The target was the DNA-binding protein HU-beta from Eubacteriales: METVNKKEFACKIAEKGGFYKKDAVKMTELFWETLLDYLSEGKKVNFYGIGHFELKTVREKEARNPKTGEPCIVPEHRKVKFYSSETLADRIEAE

The starting design was a 71-residue minibinder: SEEAIQKGLEEFALGFGIAIQAEDEAEDKAEEEGLEEPSEETQAKLEKVYDIAIDLMVKGMKTIQKALAEQ

The binder's first helix lay against a hydrophobic surface formed by the target's helical Phe31 and Trp32 and its strand residues Phe47, Ile50, Phe53, Val80 and Phe82, with Lys79 and Lys81 nearby. The binder's loop ran alongside target Arg64 and Pro66, while its second helix covered target Phe9, Ile13 and Phe19. All structures and binding outcomes here were computed, and none was measured.

The first variant combined E10T, G17V, G34A and E37W, and was predicted to diminish binding. No reliable bound structure emerged. In the starting binder, Glu10 had touched target Ile50, Gly17 had grazed Phe53 and Phe82, and the loop's Gly34 and Glu37 had met Arg64 and Pro66. Replacing a glycine can crowd neighbours or restrict the backbone, but no single change could be blamed.

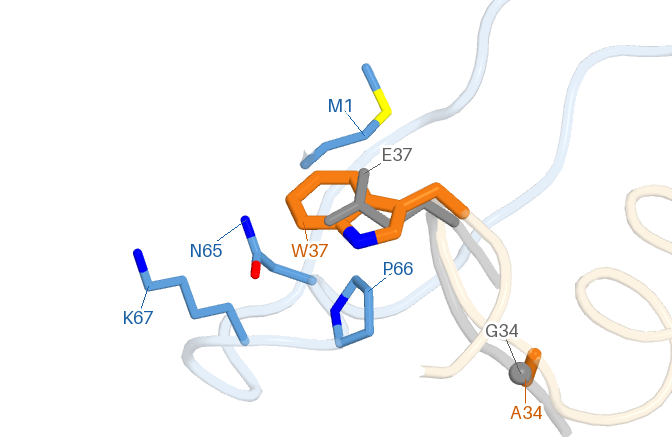
Changes E37W and G34A near target Asn65, Pro66 and Lys67, with old side chains gray, new ones orange and target residues blue. Here and below, any dashes link polar atoms that lie close in one sampled model; only those that persist from model to model count as bonds in the text.

Together, A13L, L14V, I20L and E27A were expected to hurt badly. The complex again could not be modelled with confidence. All four positions lay on the binder's first helix, where Ala13 had nestled against target Phe31 and Phe47 and Glu27 had paired with Lys79. Leucine may have been too large for the alanine's place.

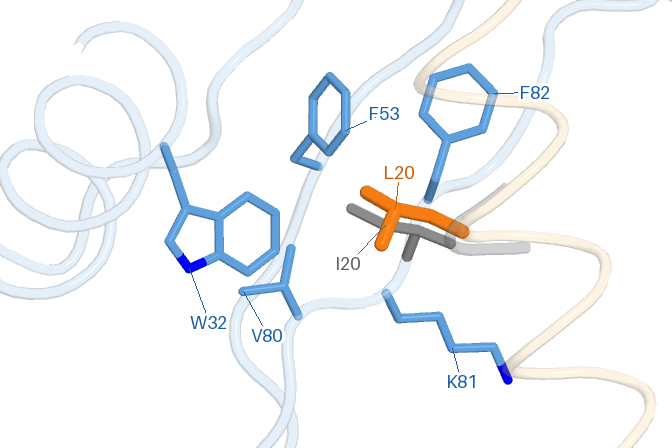
Change I20L beside target Trp32, Phe53, Val80 and Phe82.

A variant carrying L14E, I20L, E27L and L35E left predicted binding about the same. The binder's Glu14 gained a salt bridge to target Arg91, and Leu20 kept most of isoleucine's packing. However, Leu27 could not pair with Lys79, Glu35 left Pro66, and the loop's backbone hydrogen bonds to Arg64 disappeared. Gains and losses may have cancelled.

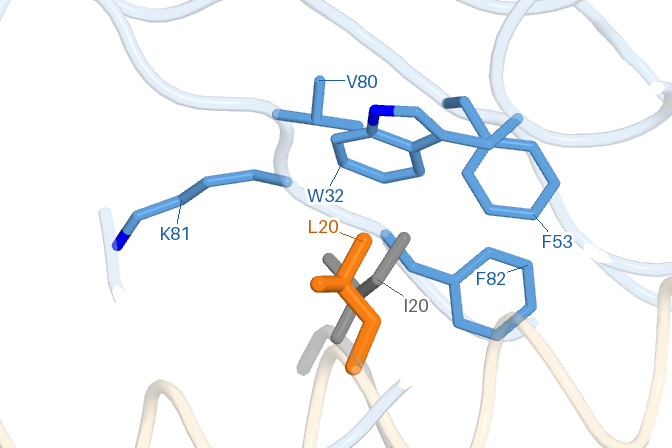
Change I20L among target Trp32, Phe53, Val80 and Lys81.

E10D, I18V and Y50H also made little difference to the prediction. The binder's Asp10 still reached target Ile50, but Val18 lost Leu88, and His50 on the second helix lost Phe9. Neither lost contact appeared essential.

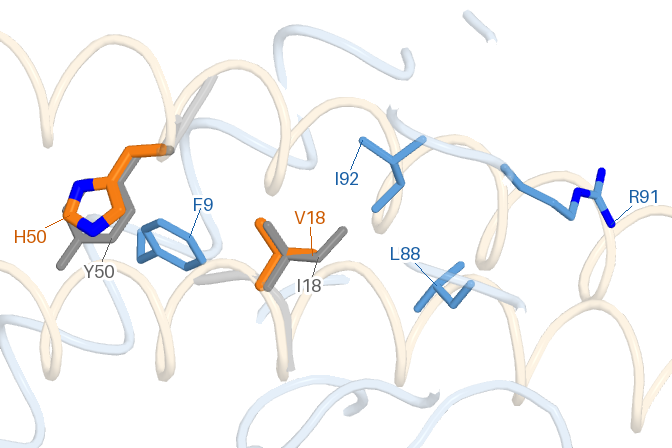
Changes I18V and Y50H with target Phe9, Leu88, Arg91 and Ile92.

With L14F, D28T, E36Q and K59E, expected binding was essentially unchanged. The binder's larger Phe14 spread from target Ile50 onto neighbours including Phe82 and Leu88, while Gln36 kept glutamate's contacts. Positions 28 and 59 held no steady contact. Extra packing brought no net gain, and the starting sequence remained the working design.

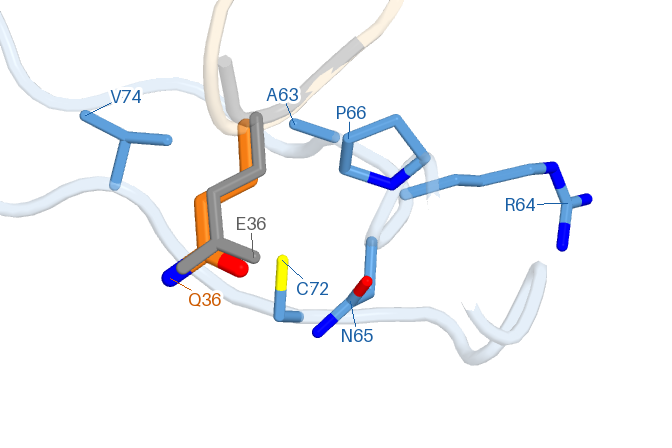
Change E36Q near target Arg64, Cys72 and Val74.

The combination of E10Q, F16N, I20L and E36M was predicted to boost binding, and became the working design. On the binder's first helix, Gln10 stayed on target Ile50. Asn16 gave up phenylalanine's contact with Phe53 but hydrogen-bonded to Trp32, whose ring nitrogen can serve a polar partner. Leu20 now reached Trp32 too. In the loop, the flexible, nonpolar Met36 retained the backbone bond to Arg64 and lay against Arg64, Asn65 and Cys72. The credit belonged to the set.

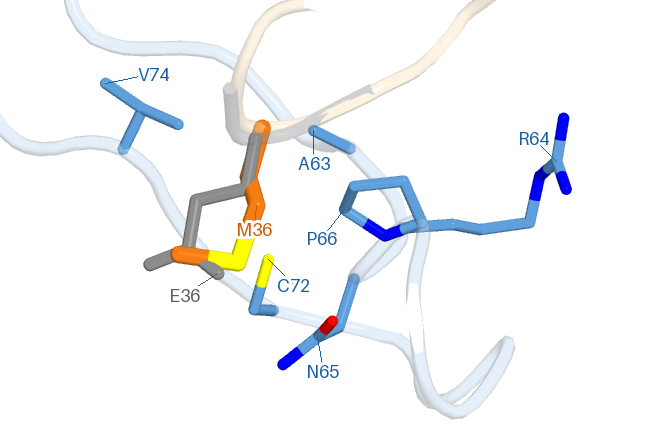
Change E36M beside target Arg64, Asn65 and Cys72.

On its own, L35F was expected neither to help nor to hurt, and was not kept. The new ring in the binder's loop touched target Arg64 as well as Pro66, but leucine apparently covered this spot well enough.

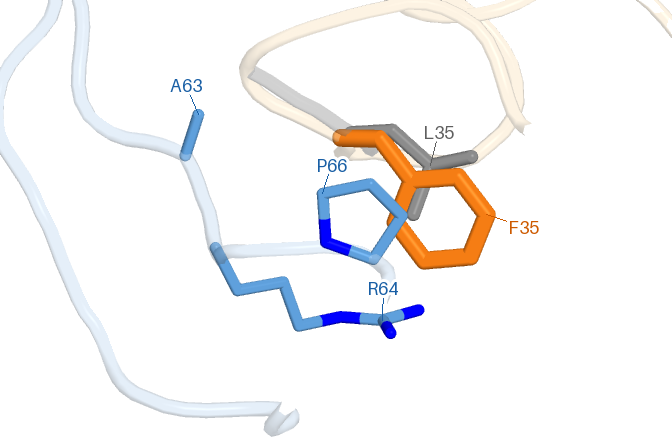
Change L35F next to target Arg64 and Pro66.

The single change E23R was expected to help. Glu23, on the binder's first helix, had only brushed target Thr3 and Val4. Arginine packed against Thr3 and hydrogen-bonded to the backbone of Val80, while binder Leu20 regained Phe82. Arginine's length and hydrogen-bond donors probably let it use a backbone carbonyl that glutamate could not. It joined the working design.

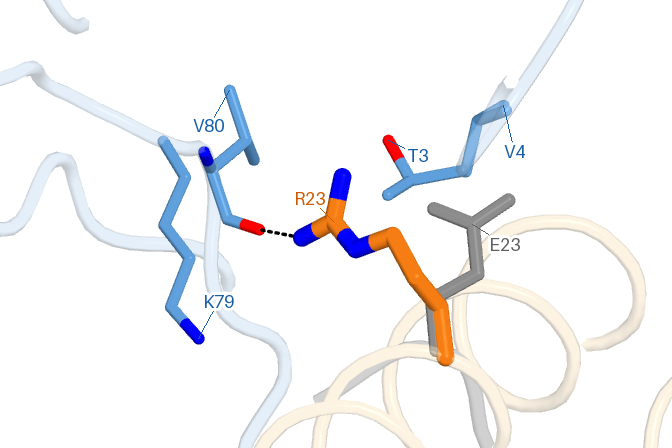
Change E23R with target Thr3, Val4, Lys79 and Val80.

Predicted binding fell sharply with A13R, L20V, R23K and D24N, and no trustworthy complex remained to inspect. Binder Ala13 and Leu20 had sat on the target's aromatic surface, Arg23 had bonded to Val80, and Asp24 had paired with Lys79. Forcing a long, charged side chain into position 13 was a plausible cause, although shortening Leu20 or disturbing the polar contacts could have contributed.

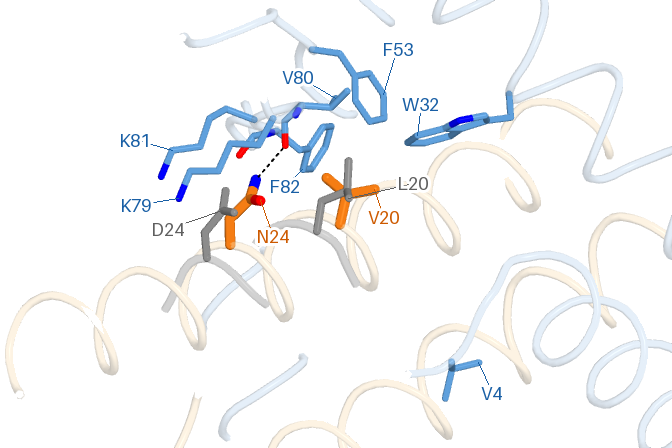
Changes L20V and D24N near target Trp32, Phe53, Lys79 and Lys81.

Next came I18E, E37S and Q65M, which were predicted to boost binding and were carried forward. The binder's Glu18 only grazed target Phe82, as isoleucine had, and Ser37 loosened its contact with Pro66 while Met36 picked that residue up. On the second helix, Met65 replaced glutamine against Phe19. A nonpolar side chain may have suited that ring better, but its effect was not isolated.

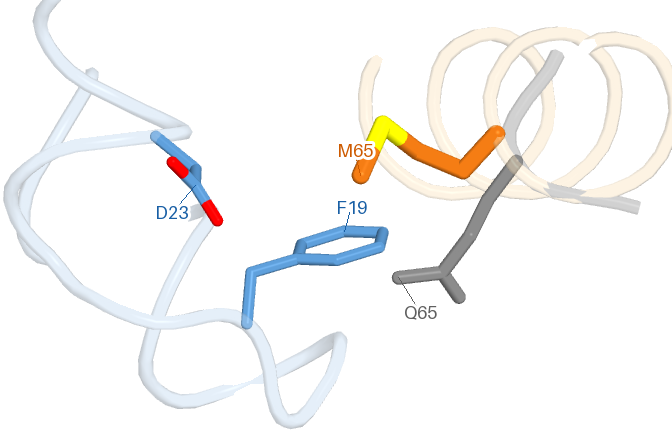
Change Q65M beside target Phe19 and Asp23.

A variant with E2K, A4K, V49S and L56H was expected to help and became the working design. None of these helical binder positions had steady contact with the target before or after. Elsewhere, binder Val58 regained target Gly17 and Leu14 lost Phe82. The contacts did not explain the improvement.

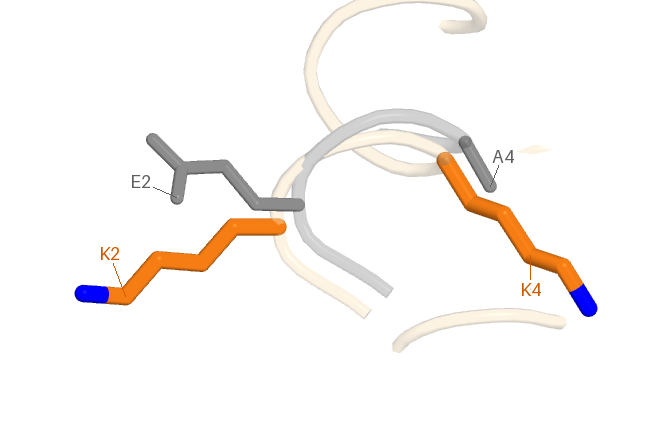
Changes E2K and A4K, with no target residue close enough to draw.

G17M alone was predicted to diminish binding severely. The binder's Gly17 had faced target Phe53 and Phe82, scarcely touching them, and with methionine there the model found no dependable binding arrangement. Glycine probably let the helix lie close to these rings, leaving no room for a bulky side chain. That reading also fitted the earlier variant containing G17V.

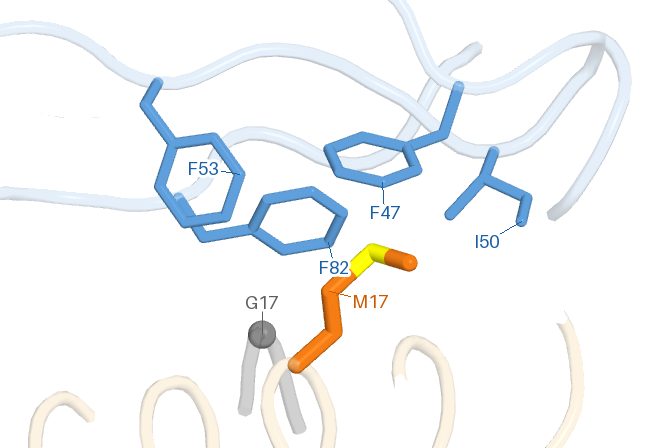
Change G17M facing target Phe47, Ile50, Phe53 and Phe82.

N16F, E18I, M36E and S37E, all returns to starting residues, were expected to hurt a great deal. The binder's Phe16 still packed against target Phe31 and Trp32 but could not make asparagine's hydrogen bond, and Leu20 lost Trp32. Glu36 kept its backbone bond while giving up methionine's packing on Arg64, Asn65 and Pro66, although Glu37 regained Pro66. The result supported the replaced residues as a group.

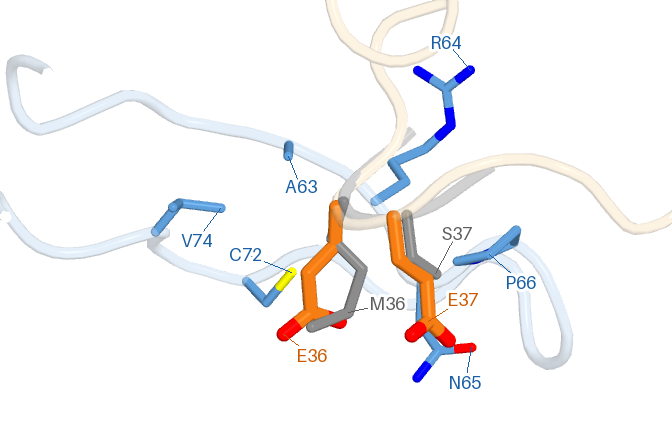
Changes M36E and S37E along target Arg64, Asn65, Pro66 and Cys72.

For A13K, E18R, E27A and K62L, the prediction was a large loss of binding. No convincing complex formed. Binder Ala13 had been tucked against target Phe31, Phe47 and Phe53, Glu27 had paired with Lys79, and Lys62 had rested on Gly17 and Phe19. Every variant enlarging position 13 had fared very poorly, suggesting tight space, though each carried other changes.

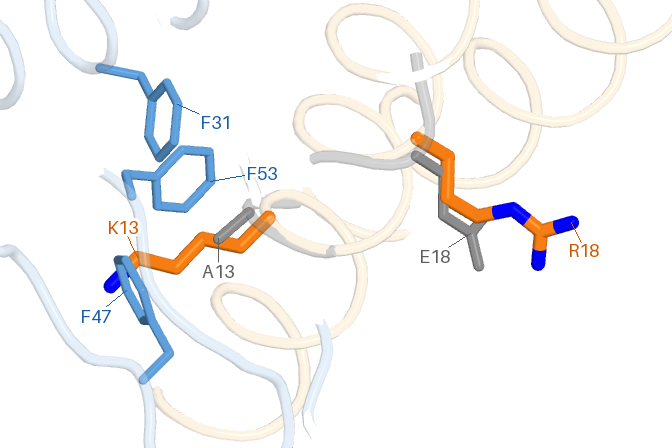
Changes A13K and E18R, laid onto the working design's pose, with target Phe31, Phe47 and Phe53.

By itself, E27N was predicted to boost binding, and it was kept. This first-helix position traded a salt bridge with target Lys79 for a hydrogen bond to target Glu2. Binder Arg23 also engaged Glu2, and Leu20 reached Thr3. Swapping a negative charge for a neutral amide probably let the target's acidic N-terminal segment settle against the binder.

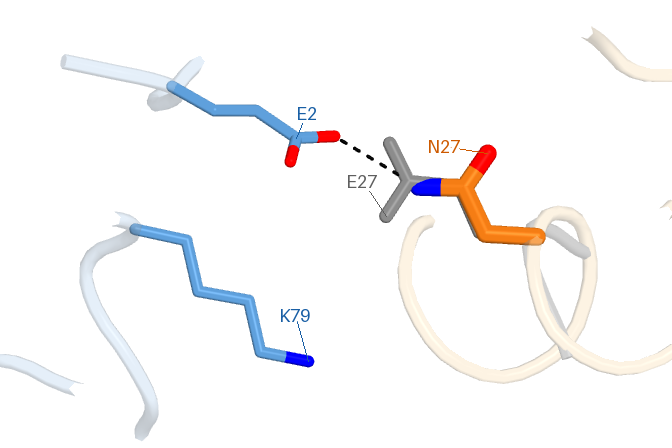
Change E27N with target Glu2 and Lys79.

S39Y was expected to hurt and was not adopted. In the binder's loop, Ser39 had made no steady contact, whereas tyrosine reached target Pro66, and binder Glu40 gained a salt bridge to Lys67. However, binder Arg23 lost its bond to the backbone of Glu2, and Asp24 lost its pairing with Lys81. New loop contacts may have come at the first helix's expense.

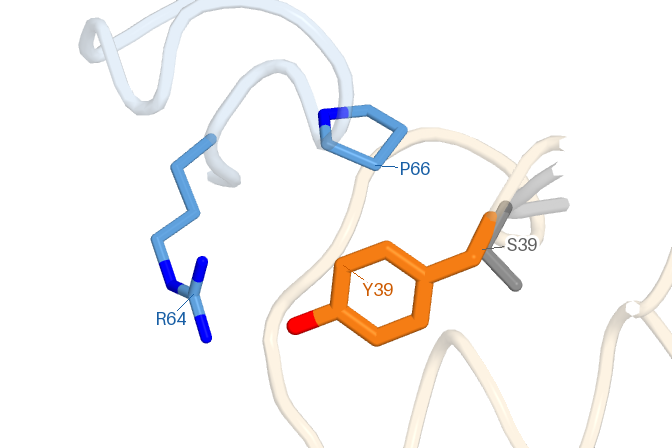
Change S39Y near target Arg64 and Pro66.

The best design overall was therefore the one that took up E27N. It also carried E2K, A4K, E10Q, F16N, I18E, I20L, E23R, E36M, E37S, V49S, L56H and Q65M. It had a confidently modelled interface and was predicted to bind far better than the start.

Its sequence was: SKEKIQKGLQEFALGNGEALQARDEANDKAEEEGLMSPSEETQAKLEKSYDIAIDHMVKGMKTIMKALAEQ

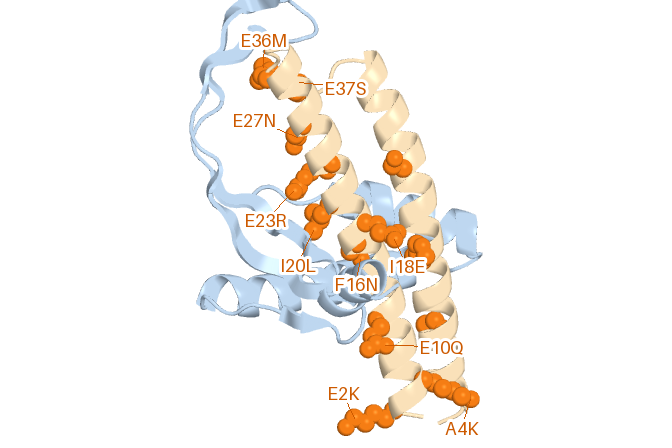
The final complex, with the target pale blue, the binder pale orange and side chains that differ from the start shown as orange spheres.

For this target, the predictions favored a first helix fitted closely to the aromatic surface. That meant glycine at binder position 17 and, less certainly, alanine at 13, flanked by hydrophobic Leu9, Phe12 and Leu20. Asparagine at 16 offered a hydrogen bond to target Trp32. Further along, the clearest individual gains came from arginine at 23 and neutral asparagine at 27, both engaging target Glu2, while binder Asp24 paired with Lys79 and Lys81.

The favored loop kept backbone hydrogen bonds to target Arg64 and offered nonpolar side chains at binder positions 35 and 36. On the second helix, binder Ile54, Met57, Val58 and Met61 covered the target's helical face, though they were never varied. The predictions argued against bulk at 17, large or charged residues at 13, and tyrosine at 39, and gave no reward for enlarging a side chain merely to touch more of the target.